Our target was a bacterial hydrogenase maturation protease, a type of enzyme that trims the large subunit of a hydrogenase during its assembly. The site comprised a loop running into a short strand, together with a neighbouring helical stretch, and the binder was a nanobody.

Here is the target sequence: MRILILGLGNTLLSDEGVGIHVIKALAERISPGDEEIELVDGGTLSFTLAGPIGESEALVVVDAAQIRDVPGSLRVYEGEAMDRFLLGNRKSSVHEVGLTDLMSIARLTDSWPARRALVAIQPAVVDWGEVPTEAVAEAVPLACERICSLIEAWRHDPA

And here is the starting nanobody: QWQLVESGGGLVQAGGSLRLSCTASGFRISTFNMGWYRQTAGNEREWVAFITKRGPTYYADSVKGRFTISRDNAKNTVYLQMNSLKPEDTAVYYCATNENEPDGHEKYWGQGTPVTVSS

Here is the predicted structure of the unmutated complex.
Amino acid sequence: MRILILGLGNTLLSDEGVGIHVIKALAERISPGDEEIELVDGGTLSFTLAGPIGESEALVVVDAAQIRDVPGSLRVYEGEAMDRFLLGNRKSSVHEVGLTDLMSIARLTDSWPARRALVAIQPAVVDWGEVPTEAVAEAVPLACERICSLIEAWRHDPA
Amino acid sequence: QWQLVESGGGLVQAGGSLRLSCTASGFRISTFNMGWYRQTAGNEREWVAFITKRGPTYYADSVKGRFTISRDNAKNTVYLQMNSLKPEDTAVYYCATNENEPDGHEKYWGQGTPVTVSS
């Protein structure tokens, strides 16, 4: 199963970079020899990601998003819940416009992965700074644990 | 058995101040992140203020500069100082632990304390 784990954000903007911090932390937990998992720093998105997304069998996106809870709160939106979050809350993620466009491309080409999740982390500060706030930094290891659990669950589900 | 009890709510004129208290029993607040939330009729609870176990505080945009969250670990109590109150601050106020588990399974809520701000 080809699994794409896509971290979004800008590490120069404090909590907006949390998705990238999660990717970096996750790289230390996942075996380098696991050829099924691709960790990608997606930055602030571009249409060049449409190819990798459409080629993946499973997708995890990690991003800062407004989930209407205290800073550092973490929620996982799996499957259709991810789609509803993206379509219904266009301004909930700093990068929502670009990700919604990539979803639309994948749906039009029948390549939107059936196994998919958004790991959303509530930011406190989106301003100049190379490190996340303490509340958001505490979410990074929790996001890694949640992603690893998702992957394990997907791999144990018979095809 | 964990319990949170809010107090200090009441009726106040716009521009006035109130201080809410949340006293915990059955656990020590010193090891938890704590938050204040509020709820108006027919709406979901919304977060207002948040204090981490290490001390940093955070506020919703609607209350920044007017509300201050603090804690007294010795009294096992979290406070919300509310200044420059507006009619839109009228709500039932709740305190909660914000457990940082990925599944967020069981926030512990108090019973709430109502606040009414008259114009």

Every structure I describe, and every gain, loss or lack of change in binding, was computed rather than measured. Residues are numbered sequentially along each chain, without an antibody numbering scheme. Each variant was made from, and compared with, the best design up to that point, which I call the parent sequence.

The first variant combined F50L and Y58R in CDR2. The binder's Phe50 had rested on target Val70, and its Tyr58 on target Pro71, Ala124 and Ala135. For this variant, binding to the target probably deteriorated sharply. The nanobody could not be placed reliably on the target, so there were no new contacts to interpret, and this pair alone could not tell us which edit was responsible.

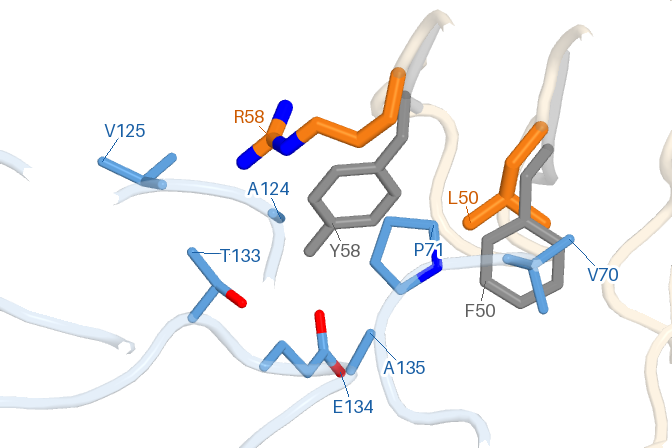
F50L and Y58R are shown with old side chains in gray, new ones in orange, and target residues including Val70, Pro71, Ala124 and Ala135 in blue. In every panel, a dashed line is a polar contact in that particular model; only those that persist from model to model count as bonds in the text.

Next came E101T in CDR3, where Glu101 had made no lasting contact with the target. With E101T introduced, the predicted affinity rose, and this became the parent sequence. The threonine only grazed target Leu74 and Leu142. However, binder Tyr58 gained a hydrogen bond to the backbone of target Ala135, while binder Asn100 gained one to the backbone of target Gly72 and settled against Leu142. A smaller, uncharged residue may have let the surrounding interface seat more closely.

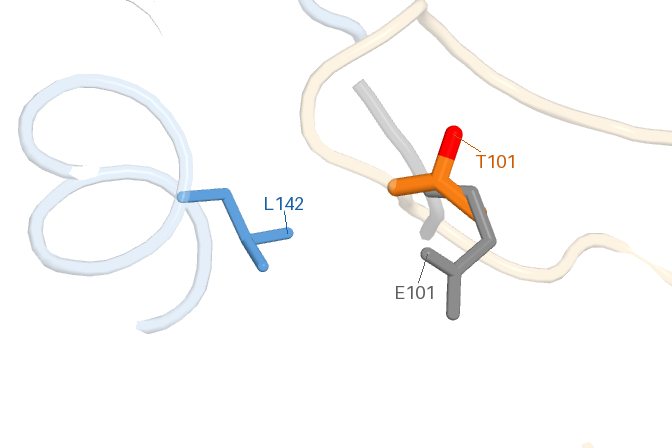
E101T is shown beside target Leu142.

P56R and P102K replaced two prolines. Pro56 in CDR2 had lain against target Glu134, and Pro102 in CDR3 against Leu142, Glu145 and Arg146 on the target's helical surface. Carrying both edits, the binder was predicted to bind worse than the parent sequence. Arg56 merely brushed Glu134, Lys102 kept only Glu145, and the hydrogen bonds from binder Thr52 to Glu134 and binder Tyr58 to Ala135 disappeared. Despite the nearby glutamates, long positive side chains apparently fitted poorly at one or both positions.

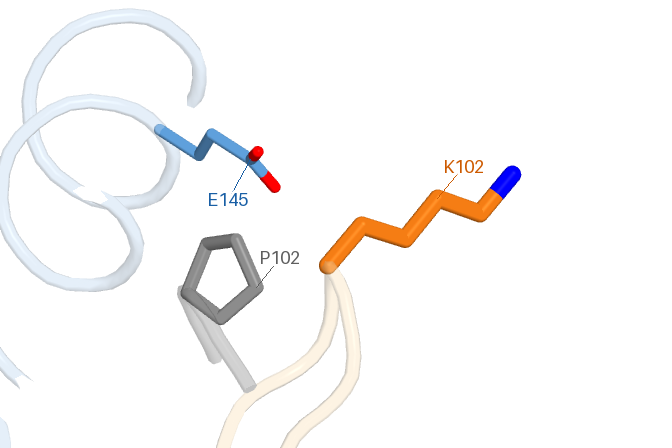
P102K is shown near target Glu145, with the old binder laid onto the new pose.

The following variant paired P56S with H105T. Pro56, again, had leaned on target Glu134, while His105 in CDR3 had leaned on target Ser73. Together the edits appeared beneficial to predicted binding, and both entered the parent sequence. Ser56 now hydrogen-bonded to Glu134, and Thr105 to Ser73. Small hydroxyl side chains plausibly suited these polar partners, although I cannot divide the credit between them.

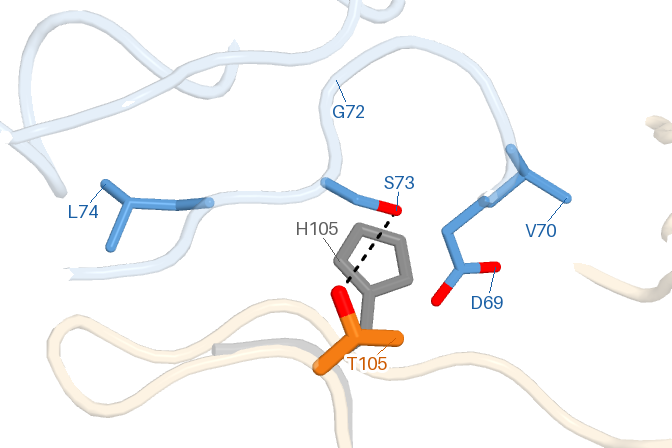
H105T is shown with target Asp69, Val70, Gly72, Ser73 and Leu74.

Then came R54L with T105L. Arg54 in CDR2 had lain along target Glu134 and formed a salt bridge with it, and binder Thr105 had its hydrogen bond to Ser73. The edits left the nanobody an about equally good binder in the prediction, and were not kept. Leu54 still rested on Glu134, while Leu105 lightly touched target Asp69, Val70, Ser73 and Leu74. Nonpolar contact may have offset the lost polar bonds, or those bonds may have contributed little.

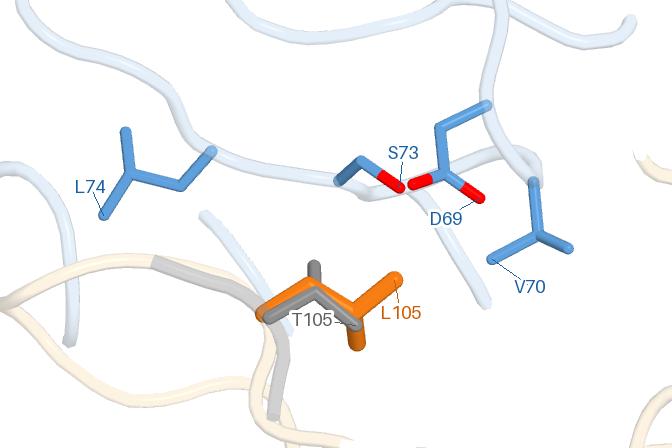
T105L is shown with target Asp69, Val70, Ser73 and Leu74.

R28S took us to CDR1, where Arg28 had no steady partner on the target. As for this edit, the binder ended up with about the same computed affinity, and the parent sequence stayed as it was. The serine found no partner either, as one would expect outside the interface.

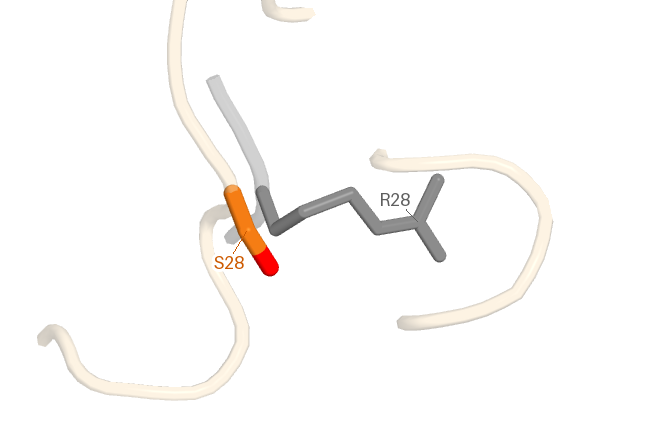
R28S is shown with no target residue close enough to be drawn.

F50I changed the binder's aromatic contact with target Val70. For the F50I variant, binding probably deteriorated. Isoleucine still lay against Val70, so the contacts alone did not explain the loss. Its branch close to the backbone may have been an awkward shape for this position.

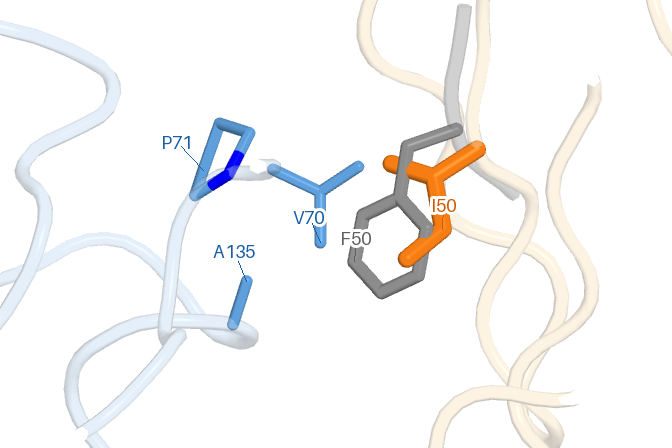
F50I is shown with target Val70, Pro71 and Ala135.

P102A removed the CDR3 proline ring that had met target Leu142, Glu145 and Arg146. With P102A introduced, the modelled affinity held steady, and the parent sequence kept its proline. Alanine retained Glu145 and Arg146 but not Leu142, and the salt bridge from binder Asp103 to target Arg146 was lost. A small side chain seemed to cover enough of the helix, even without that bridge.

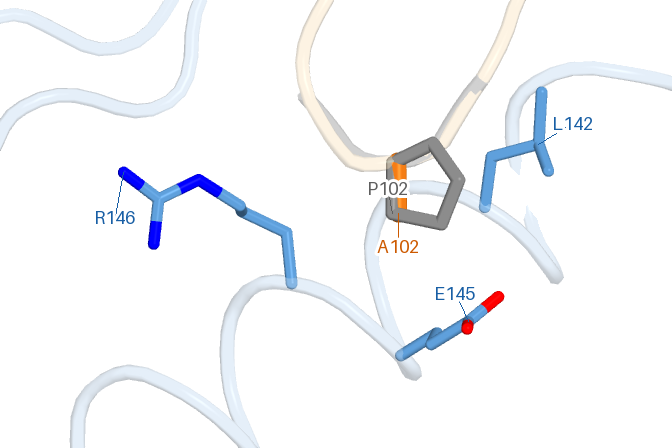
P102A is shown with target Leu142, Glu145 and Arg146.

The same P102A edit was then combined with T101D. Beside the proline and its helix contacts, binder Thr101 had grazed target Leu74 and Leu142. Carrying this pair, the binder was expected to bind worse than the parent sequence. Asp101 brushed Leu142, and the backbone of Ala102 hydrogen-bonded to target Arg146. The Asp103 salt bridge was again absent, and binder Lys107 came near the similarly charged target Arg75. Since P102A alone had been neutral, the likely cause was the return of negative charge at position 101.

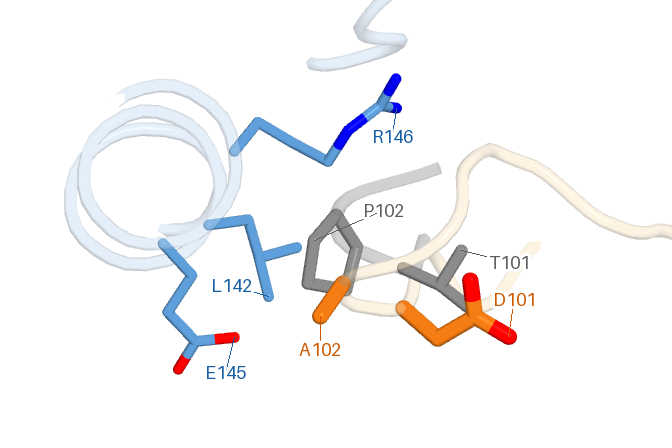
T101D and P102A are shown with target Leu142, Glu145 and Arg146.

F50L was next tried by itself, replacing the ring that sat on target Val70. It appeared inconsequential for predicted binding and was not carried forward. Leucine maintained the Val70 contact, and binder Thr105 gained contact with target Ser73 and hydrogen bonds to the backbone of Leu74. So an aromatic ring seemed unnecessary here, which pointed to Y58R as the main problem in the first variant.

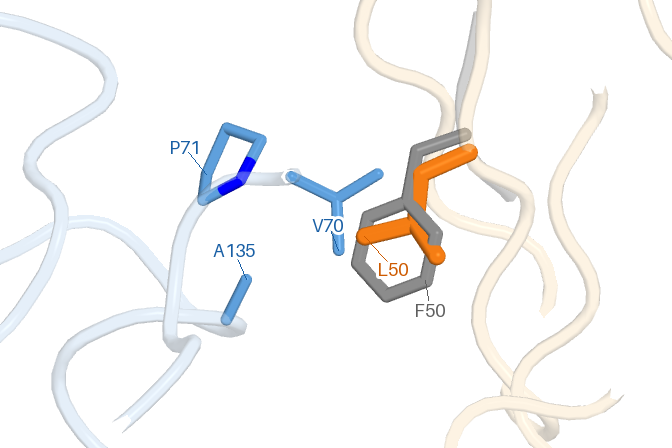
F50L is shown with target Val70, Pro71 and Ala135.

G104S added a side chain to a CDR3 glycine that had just reached target Leu74. The edit left the nanobody a weaker binder by prediction. Serine skimmed target Arg146 instead, while binder Asn100 lost its bond to Gly72, Asp103 its salt bridge to Arg146, and framework Tyr37 its contact with Val70. Binder Lys107 also approached target Arg75. The loop may have needed glycine's small size or backbone freedom to hold its shape.

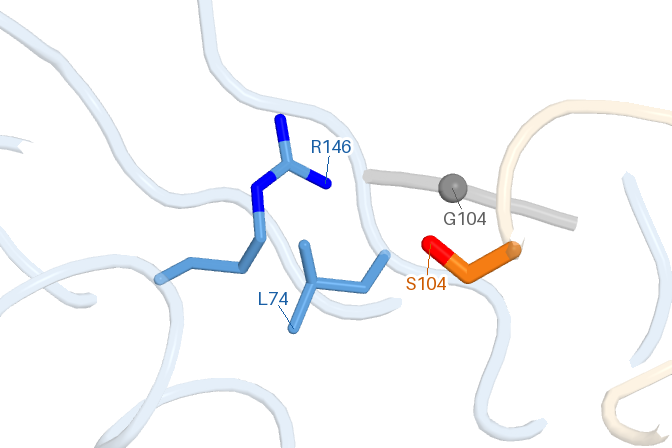
G104S is shown with target Leu74 and Arg146.

G104E put a longer, charged residue at that same glycine beside target Leu74. Here the binder ended up with lower computed affinity than the parent sequence. Glutamate made no stable target contact, binder Asn100 again lost its bond to Gly72, and binder Pro102 came away from target Leu142 and Arg146. That two quite different side chains both disturbed their neighbours suggested a problem of loop geometry.

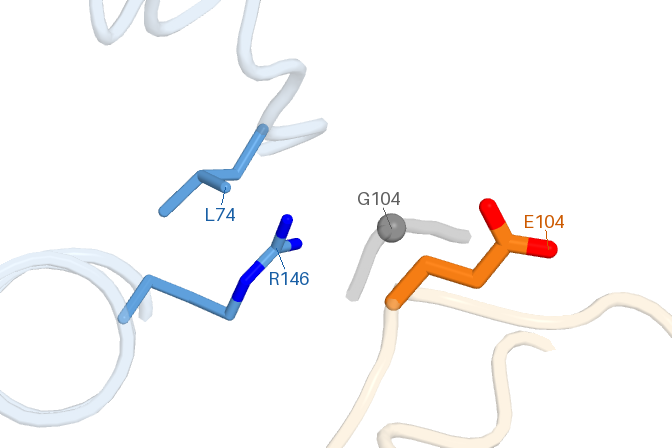
G104E is shown with target Leu74 and Arg146.

Back in CDR2, Y58L replaced a tyrosine that had spanned target Pro71, Ala124, Thr133 and Ala135 and hydrogen-bonded to the Ala135 backbone. For the Y58L variant, binding probably deteriorated greatly. Leucine reached only Pro71. Binder Trp47 lost its hydrogen bond to the backbone of target Asp69, and binder Thr52 and Arg54 lost contacts with Glu134. New bonds from Thr105 to the target strand did not compensate. The tyrosine apparently tied the loop and helix sides of the site together.

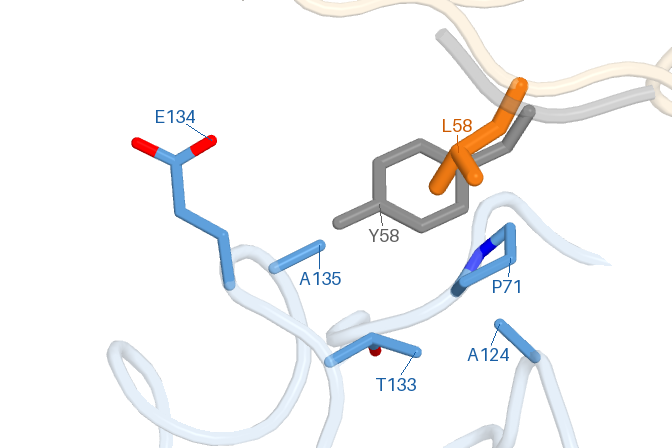
Y58L is shown with target Pro71, Ala124, Thr133, Glu134 and Ala135.

F50Y with Y58V altered both the ring on target Val70 and the tyrosine stretching from target Pro71 to Ala135. With these edits introduced, predicted affinity fell steeply. Tyr50 touched Val70 and Pro71, while Val58 kept Pro71 and Ala124 but lost Thr133 and Ala135, along with the hydrogen bond. F50Y was not tested alone, but the result matched the other variants lacking Tyr58.

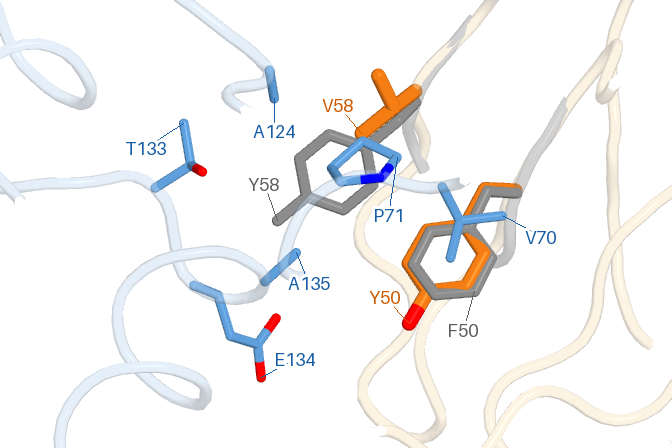
F50Y and Y58V are shown with target residues including Val70, Pro71, Ala124 and Ala135.

T101R placed a long, positive side chain where the binder's threonine had lightly met target Leu74 and Leu142. Carrying T101R, the binder was predicted to bind far worse than the parent sequence. Arginine found no steady partner, and the hydrogen bonds from binder Tyr58 and Asn100 that had arrived with threonine were lost. Binder Asn33 and Lys53 gained polar contacts with target Glu138, evidently without making up the difference. Position 101 seemed to prefer a compact, neutral residue to either charge.

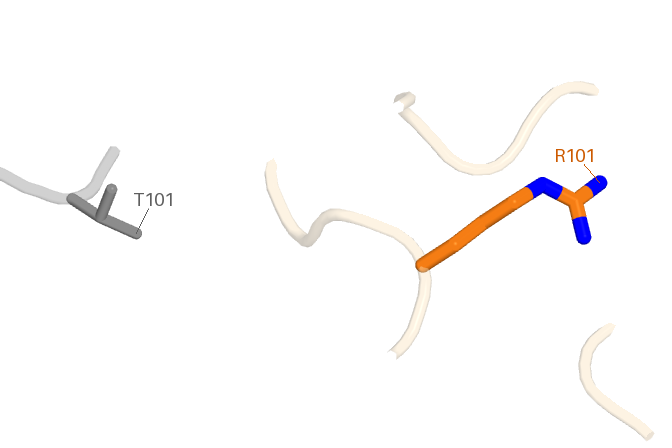
T101R is shown with the old binder laid onto the new pose and no target residue close enough to be drawn.

F50M and G104L changed the binder residues that had rested on target Val70 and grazed target Leu74, respectively. The pair appeared detrimental to modelled binding. Methionine preserved the Val70 contact, Leu104 had no lasting partner, and binder Asp103 lost its salt bridge to Arg146. The earlier glycine replacements made G104L a reasonable suspect, though methionine may also have contributed.

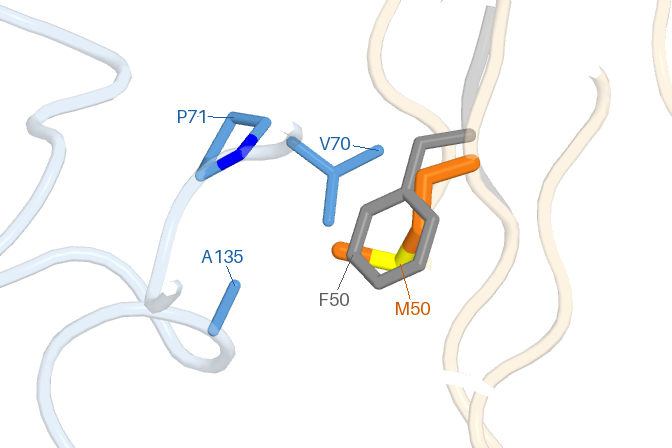
F50M is shown with target Val70, Pro71 and Ala135.

N98V changed a CDR3 asparagine that had been in slight contact with target Asp69 and Val70. The edit left the nanobody a stronger binder in the prediction, and it joined the parent sequence. Valine only brushed Val70, and binder Tyr37 lost its contact with that residue, so the contacts offered no clear explanation. Perhaps a nonpolar side chain was easier to shield from water beside the target's valine.

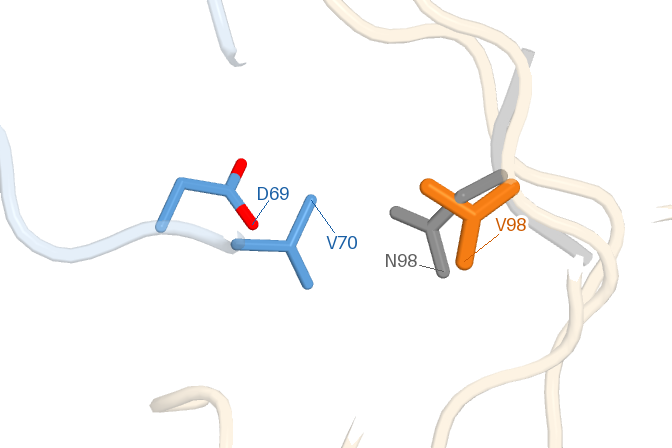
N98V is shown with target Asp69 and Val70.

K107L replaced the CDR3 lysine that had formed a salt bridge with target Asp69. As for K107L, the binder ended up with much weaker predicted binding, and the lysine stayed. Leucine made no steady contact with the target. The likely cost was leaving Asp69 in the interface without its positive partner.

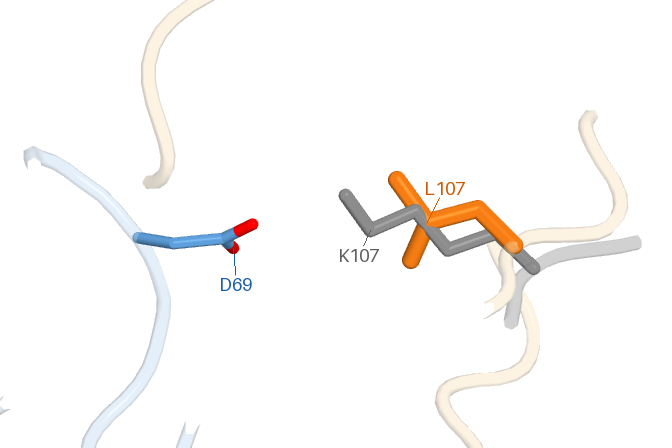
K107L is shown with target Asp69.

The best design overall therefore carried E101T, P56S, H105T and N98V. It was predicted to bind far better than the starting nanobody, and its interface was modelled with confidence.

Here is its sequence: QWQLVESGGGLVQAGGSLRLSCTASGFRISTFNMGWYRQTAGNEREWVAFITKRGSTYYADSVKGRFTISRDNAKNTVYLQMNSLKPEDTAVYYCATVENTPDGTEKYWGQGTPVTVSS

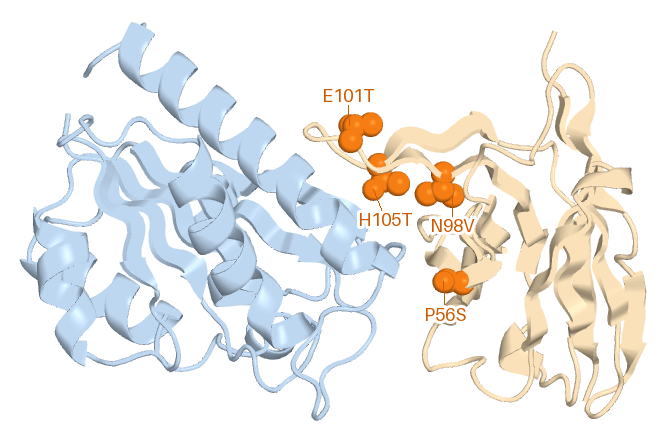
The whole final complex is shown with the target in pale blue, the binder in pale orange, and the side chains that differ from the start as orange spheres.

So what did this target want from a binder? Most clearly, the predictions favored a tyrosine at binder position 58, covering target Pro71, Ala124, Thr133 and Ala135, and a lysine at 107, paired with target Asp69. Framework Tyr37 and Trp47 also held the Asp69 loop, though neither was varied. Beside target Val70, they favored phenylalanine or leucine over isoleucine at binder position 50, and valine over asparagine at 98.

Around that core, the predictions favored compact binder residues: threonine at 101, proline or alanine at 102, glycine at 104, and, taken as a pair, serine at 56 and threonine at 105, facing target Glu134 and Ser73. The salt bridges from binder Arg54 and Asp103 seemed more dispensable than the one from Lys107. The things to avoid, by these predictions, were replacing Tyr58, removing the charge at 107, putting a charge at 101, adding a side chain at 104, and placing long positive residues at 56 and 102 together.